The site on BrxF, a P-loop-containing protein of the BREX-3 system from Bacillota, posed a problem of mixed chemistry. A binder had to face arginines and a lysine on one side, a cluster of carboxylates on another, and nonpolar and aromatic side chains among them. Covering such a surface strips water from charged groups, a cost that new interactions must repay.

Target sequence: MLKSLEKEIQLIKRHRYQFLLLIPRNVNSTKLCDAVSQLGIPMVNVSLALARQMKQIPAGRRPRRVKDELMNAMDCQKQETVFLRRIHYLFDEELKQDPLGLIQAISGNKTILVEWPGEVDHGVLRYGTPDHPEYYERDDYQAHIIEL

Starting minibinder, 94 residues: GLTEKEKKREKAKAEHGKLLFKASQTFADNDPESGHKNLKKLEKVVKENPSLKLSFSHYISLQRQLYSQASKGEEFDQENLEEVVNWGIVFANS

Computed backbone of the complex, before any changes:
């Protein structure tokens, strides 16, 4: 896994959007995090990083702060590659975000790895089910998907 | 304005957030039995209201993991504990 992941990371650096979605099917999240850590890639727990800041921000102002707070959490990492994990909070209906669009917009020149918290089925990314207000479904994304 | 259905859902969300916060505080206070009791109340509310926040499911899952560790005599995973505590405060202040 470690060599194949490193190879995929190097390949994506040739693309317009250096954006990889990692879906742990045959490994658990702990093994994925260990592999990423062995490559020297810094990890950001997005839900925790945002919660630390959002607890101090009035609820009505939180949607407008998401982009800046996520950028700050990523920019504290000086390396050109960053791994975003636990992005669950980005789907919260009260934040009013498009999670994939947001990550793509703030990536800049960095290579972004994301652990996808939902499913993928025949190229369609999903988080939740249609009866949830946080339901998310996309097939028009620029990210490359790697099932592990 | 909000419809009667929308007002009921917002009230259920707020109660849900308060229960999640209470559970997270009992884990922060190293009282996992009380935390587990509050999580059981939350699980019942989610089962009865399947259209509530999907993000609560992740948050509840972290608290279940903390309880599992406590029931086995293990120390809490600090990342999970910090996430649960901070996120609980966010929802309490919604």
């Amino acid at each position: 896994m470690l060599k194949s992941l490193e190879k995929e990371i190097q390949l994506i650096k040739r693309h317009r959007y250096q954006f990889l979605l990692l879906i742990p099917r045959n490994v658990n999240s702990t093994k994925l995090c260990d592999a990423v850590s062995q490559l020297g890639i810094p990890m950001v727990n997005v839900s925790l990083a945002l919660a630390r800041q959002m607890k101090q921000i009035p609820a009505g102002r939180r949607p407008r702060r998401v982009k800046d707070e996520l950028m700050n959490a990523m920019d504290c990492q000086k390396q050109e590659t960053v791994f975003l994990r636990r992005i669950h909070y980005l789907f919260d209906e009260e934040l009013k975000q498009d999670p994939l669009g947001l990550i793509q917009a703030i990536s800049g020149n960095k290579t972004i790895l994301v652990e996808w918290p939902g499913e993928v089925d025949h190229g369609v990314l999903r988080y939740g089910t249609p009866d949830h207000p946080e339901y998310y479904e996309r097939d028009d994304y620029q990210a490359h998907i790697i099932e592990l | 304005g909000l419809t009667e259905k929308e007002k009921k859902r917002e009230k259920a969300k707020a109660e849900h957030g308060k229960l999640l916060f209470k559970a997270s505080q009992t884990f922060a206070d190293n009282d996992p039995e009380s935390g587990h009791k509050n999580l059981k109340k939350l699980e019942k509310v989610v089962k009865e209201n399947p259209s509530l926040k999907l993000s609560f499911s992740h948050y509840i899952s972290l608290q279940r993991q903390l309880y599992s560790q406590a029931s086995k005599g293990e120390e809490f995973d600090q990342e999970n504990l910090e996430e649960v505590v901070n996120w609980g405060i966010v929802f309490a202040n919604s």

All structures and binding outcomes described here were computed by a model that predicts structure, and none was measured.

In the starting design, binder helix 4 ran along target L48, A51 and M54 and presented carboxylates to target R52, R85 and R86. Helices 1 and 3 faced the target's acidic D92, E93 and E94 and its loop around H132. Each variant was compared with the parent sequence, meaning the best design up to that point.

## Variant 1: L to R at position 62

Mutating L to R at position 62, in helix 3, was predicted to be tolerated. The leucine had only grazed target R86, whereas the arginine lay against it, bringing like charges together. Added packing may have offset the repulsion. The parent sequence kept its leucine.

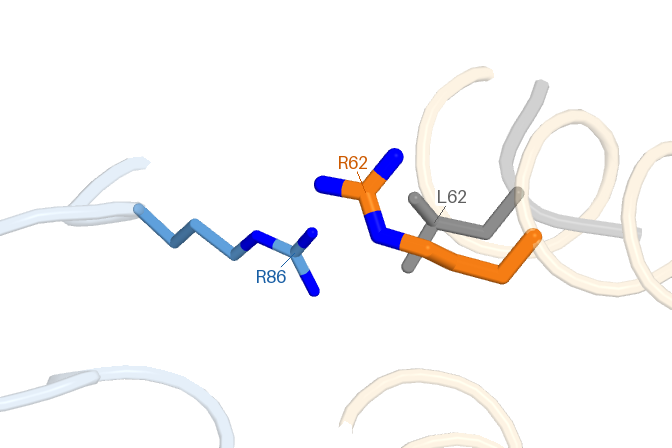
L to R at position 62 beside target R86, with the old side chain gray, the new one orange and target residues blue. Only one of the repeated predictions is pictured each time, with dashes for its possible hydrogen bonds; some don't hold up in repeat predictions, and the text doesn't count them.

## Variant 2: E to R at position 79

E to R at position 79, in helix 4, gave a large predicted loss and was dropped. The glutamate had hydrogen-bonded to target N45 and formed salt bridges with target R85 and R86. The variant could not be placed reliably on the target, so repulsion or crowding near those arginines is only an inference.

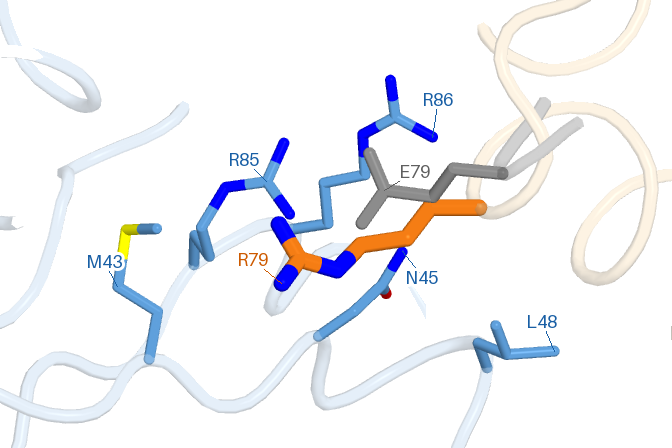
E to R at position 79, overlaid on the parent's pose, with target N45, R85 and R86.

## Variant 3: E to N at position 79

Predicted affinity fell with E to N at position 79. The short, neutral amide merely brushed target L48 and kept none of the glutamate's polar contacts, apparently offering little in exchange. Binder K13 also lost its salt bridge to target E94. Glutamate stayed.

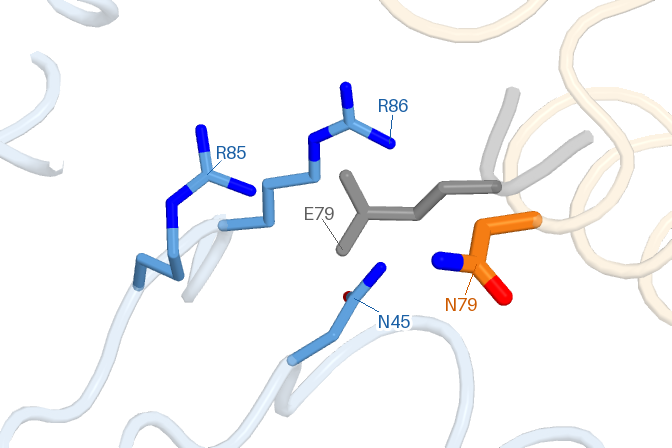
E to N at position 79, with target N45, R85 and R86.

## Variant 4: E to M at position 79

E to M at position 79 left predicted affinity about level and was not adopted. Methionine lightly touched target N45 and L48 and formed no salt bridges, so those bridges were not indispensable. Its flexible, nonpolar chain may have been cheaper to remove from water than asparagine's unpaired amide.

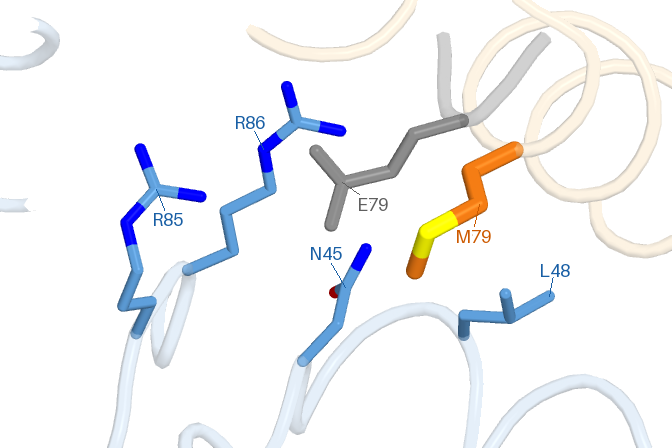
E to M at position 79, with target N45, L48, R85 and R86.

## Variant 5: E to N at position 83

Changing E to N at position 83, in helix 4, was predicted to destabilize the complex. Asparagine preserved the hydrogen bond to target N45 and the contact with target L48, but the salt bridge to target R86 became a hydrogen bond. This suggested that charge mattered here, and the glutamate remained.

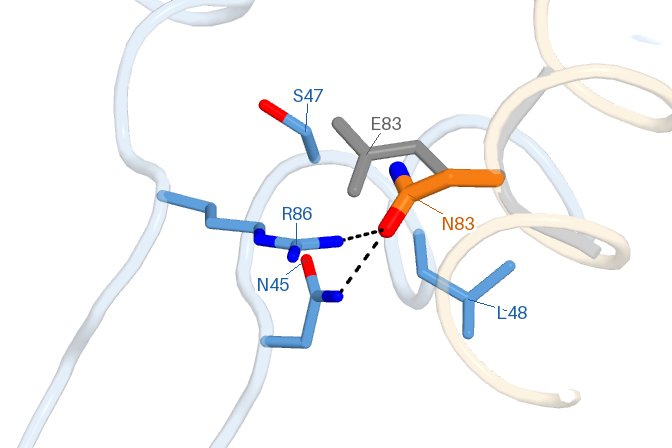
E to N at position 83, with target N45, L48 and R86.

## Variant 6: E to Y at position 79

E to Y at position 79 was predicted to be severely damaging and was discarded. No trustworthy pose emerged to show what replaced the glutamate's bonds to target N45, R85 and R86. Since methionine was tolerated, lost charge alone seemed an insufficient reason, and the rigid ring may have fitted poorly.

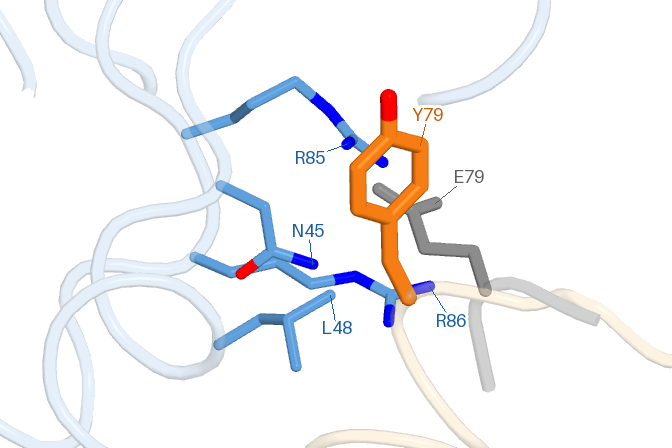
E to Y at position 79, overlaid on the parent's pose, with target N45, L48, R85 and R86.

## Variant 7: S to R at position 55

S to R at position 55, in helix 3, gave a predicted gain. Serine had hydrogen-bonded to target E134, while arginine instead formed salt bridges with target D92 and E94. A long, positive side chain probably suited this acidic cluster. Binder W87 also picked up contacts with target S47. R55 entered the parent sequence.

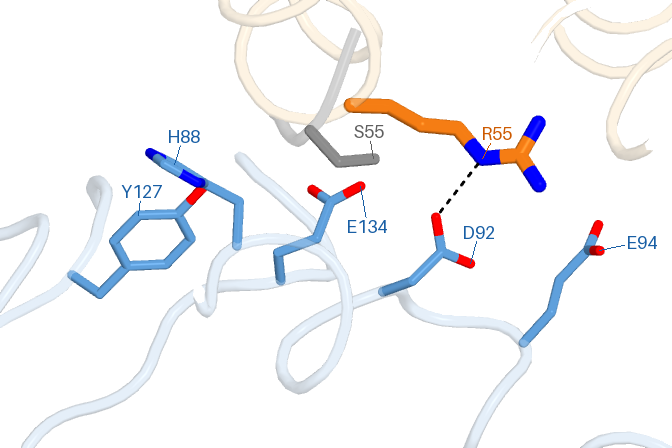
S to R at position 55, with target D92, E94 and E134.

## Variant 8: E to L at position 83

A predicted loss followed E to L at position 83, which was not kept. Leucine rested against target S47 and L48 but gave up hydrogen bonds to target N45 and S47 and the salt bridge to target R86. Binder E79 lost its bridge to that arginine too. Neither an amide nor a hydrocarbon seemed able to replace this carboxylate.

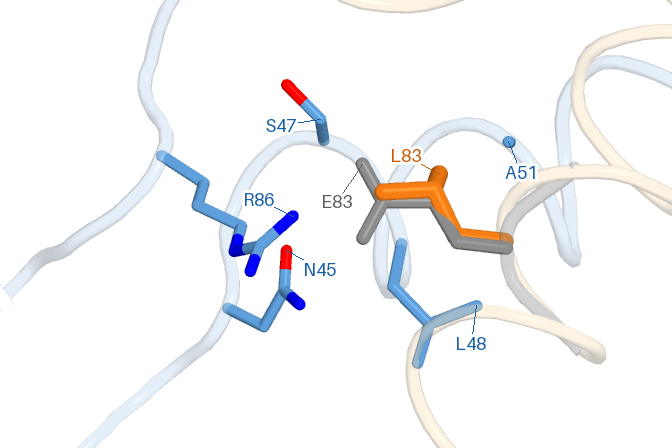
E to L at position 83, with target N45, S47, L48 and R86.

## Variant 9: N to Q at position 80

Predicted affinity hardly moved with N to Q at position 80, in helix 4. The longer amide lost the hydrogen bond to target R86 and found no lasting partner. Nearby contacts rearranged, and a new hydrogen bond from binder H58 to target Y127 may have helped compensate. Asparagine was retained.

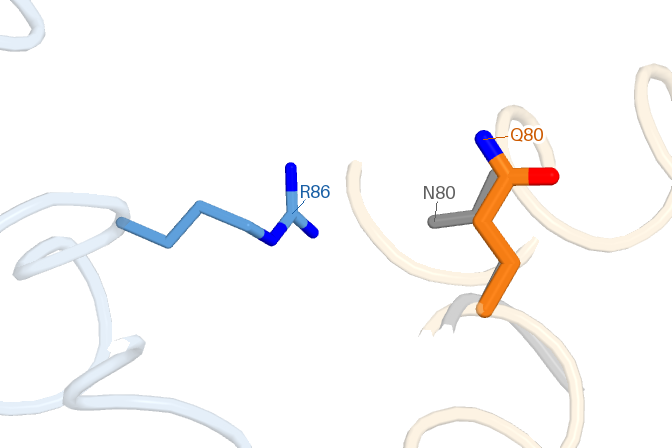
N to Q at position 80, with target R86.

## Variant 10: L to Y at position 54

L to Y at position 54, in helix 3, was predicted to be neutral. Both side chains lay against target Y127, G128, H132 and E134, suggesting that this surface accepted a larger ring without rewarding it. The parent sequence was unchanged.

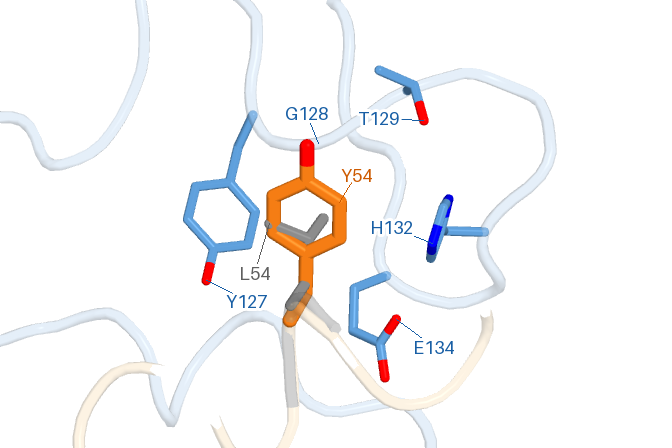
L to Y at position 54, with target Y127, G128, H132 and E134.

## Variant 11: K to E at position 53

The charge reversal K to E at position 53, in helix 3, was predicted to be tolerated. The lysine had bridged to target D92 and E94 in the starting design, but in the current parent it only skimmed target H132. Glutamate hydrogen-bonded to that histidine while binder P50 lost its backbone bond to it, perhaps an even trade. Lysine stayed.

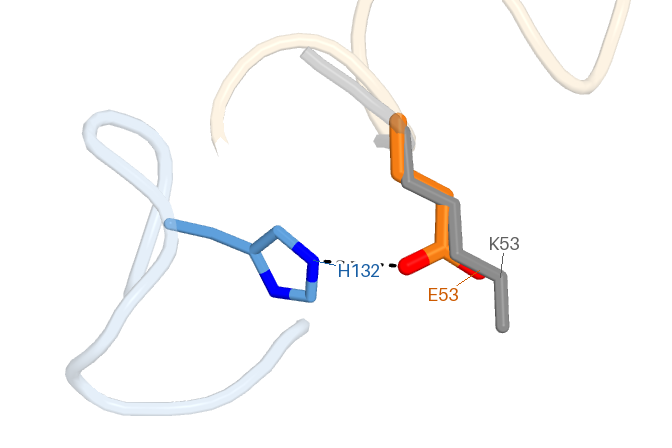
K to E at position 53, with target H132.

## Variant 12: K to T at position 53

K to T at position 53 brought neither a predicted gain nor a loss and was set aside. Like lysine, threonine made only glancing contact with target H132. This side chain apparently mattered little once binder R55 had engaged the acidic cluster.

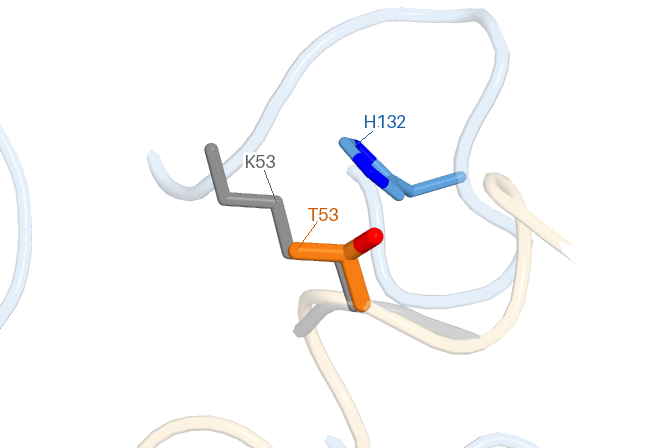
K to T at position 53, with target H132.

## Variant 13: W to Q at position 87

W to Q at position 87, in helix 4, was predicted to stabilize the complex. Tryptophan had hydrogen-bonded to target S47 and pressed against target S47, A51 and Y89. Glutamine kept only the Y89 contact, but binder F91 now reached target Y89 and D92. Removing bulk may have let the helix settle better. Q87 was carried forward with R55.

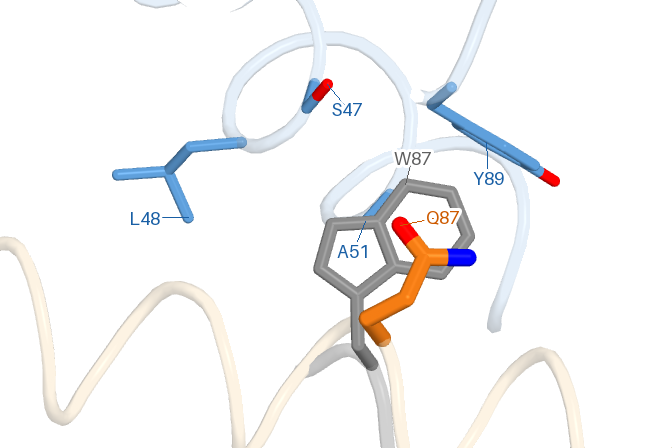
W to Q at position 87, with target S47, A51 and Y89.

## Variant 14: V to M at position 90

With V to M at position 90, in helix 4, predicted affinity fell. Methionine kept valine's contacts with target A51, M54, K55 and R62 and also reached target Y89. However, binder Q87 left that tyrosine, and binder K13 lost its bridge to target E94. The longer chain may have disturbed an already snug fit. Valine remained.

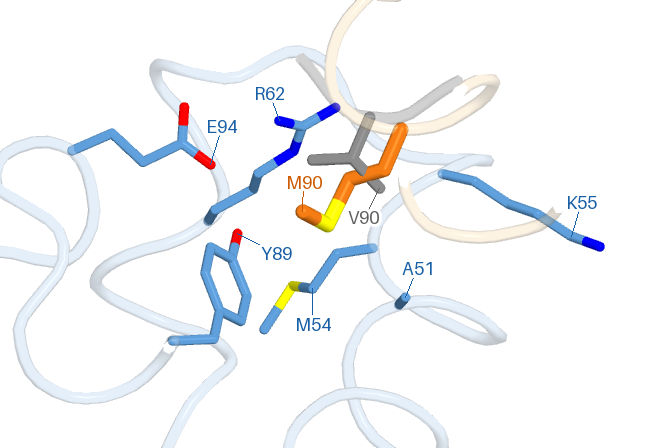
V to M at position 90, with target A51, M54, K55 and Y89.

## Variant 15: E to D at position 79

E to D at position 79 made no appreciable difference to predicted affinity. The shorter acid held the salt bridge to target R85 but lost the bonds to target N45 and R86, again suggesting that the full network was dispensable. The parent sequence kept glutamate.

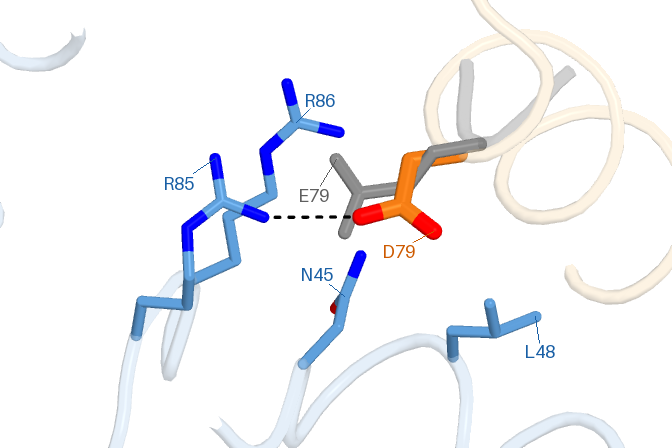
E to D at position 79, with target N45, R85 and R86.

## Variant 16: H to G at position 16

H to G at position 16, in helix 1, was predicted to be advantageous and joined the parent sequence. Neither residue made lasting contact with the target, so the contacts did not explain the result. Glycine usually weakens helices, which makes this a poor basis for a general rule.

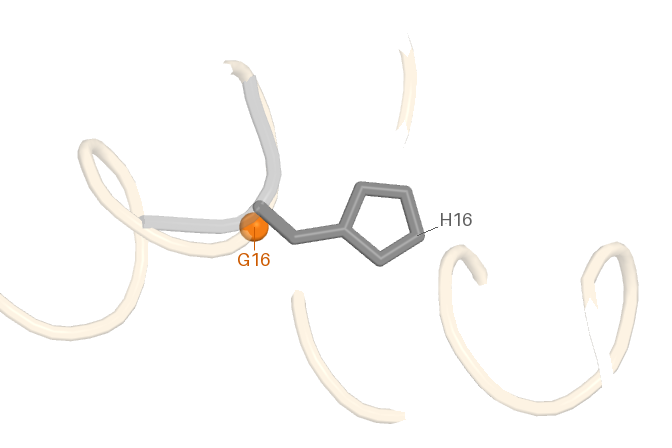
H to G at position 16, with no target residue near enough to be drawn.

## Variant 17: H to N at position 58

Predicted affinity held steady after H to N at position 58, in helix 3. Histidine had touched target R86 and H88, and asparagine kept only the latter. New contacts from binder Y59 and E83 to target H88 may have made up the difference. The mutation was not retained.

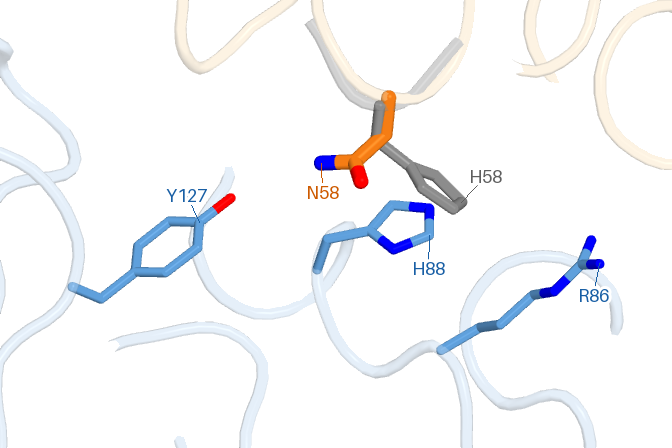
H to N at position 58, with target R86, H88 and Y127.

## What the predictions favored

The best design combined S to R at position 55, W to Q at position 87 and H to G at position 16. It had a confidently modelled interface and a large predicted gain over the start.

Final sequence: GLTEKEKKREKAKAEGGKLLFKASQTFADNDPESGHKNLKKLEKVVKENPSLKLRFSHYISLQRQLYSQASKGEEFDQENLEEVVNQGIVFANS

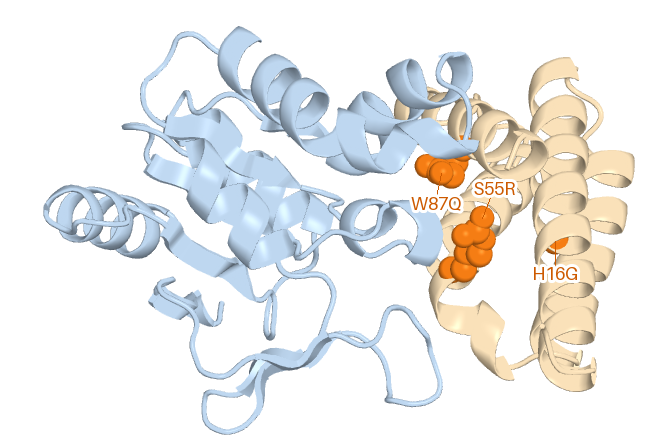
The final complex, with the target pale blue, the binder pale orange and the side chains that differ from the start as orange spheres.

The predictions favored a binder that answered each charged patch with its opposite, most clearly through arginine at position 55 against target D92 and E94, and glutamate at 83 against target R86. Binder R9, K13 and E82 supplied further salt bridges but were never varied. Position 79 accepted glutamate, aspartate or methionine.

For packing, the predictions preferred compact valine at 90 against target A51 and M54, and glutamine over tryptophan at 87, with binder F91 alongside on target Y89. Leucine and tyrosine served about equally at 54, and positions 53, 58, 62 and 80 tolerated the substitutions tried. Glycine at 16 was favored for no evident reason. The choices to avoid, by these predictions, were neutral replacements at 83, the longer methionine at 90, and asparagine or especially arginine or tyrosine at 79.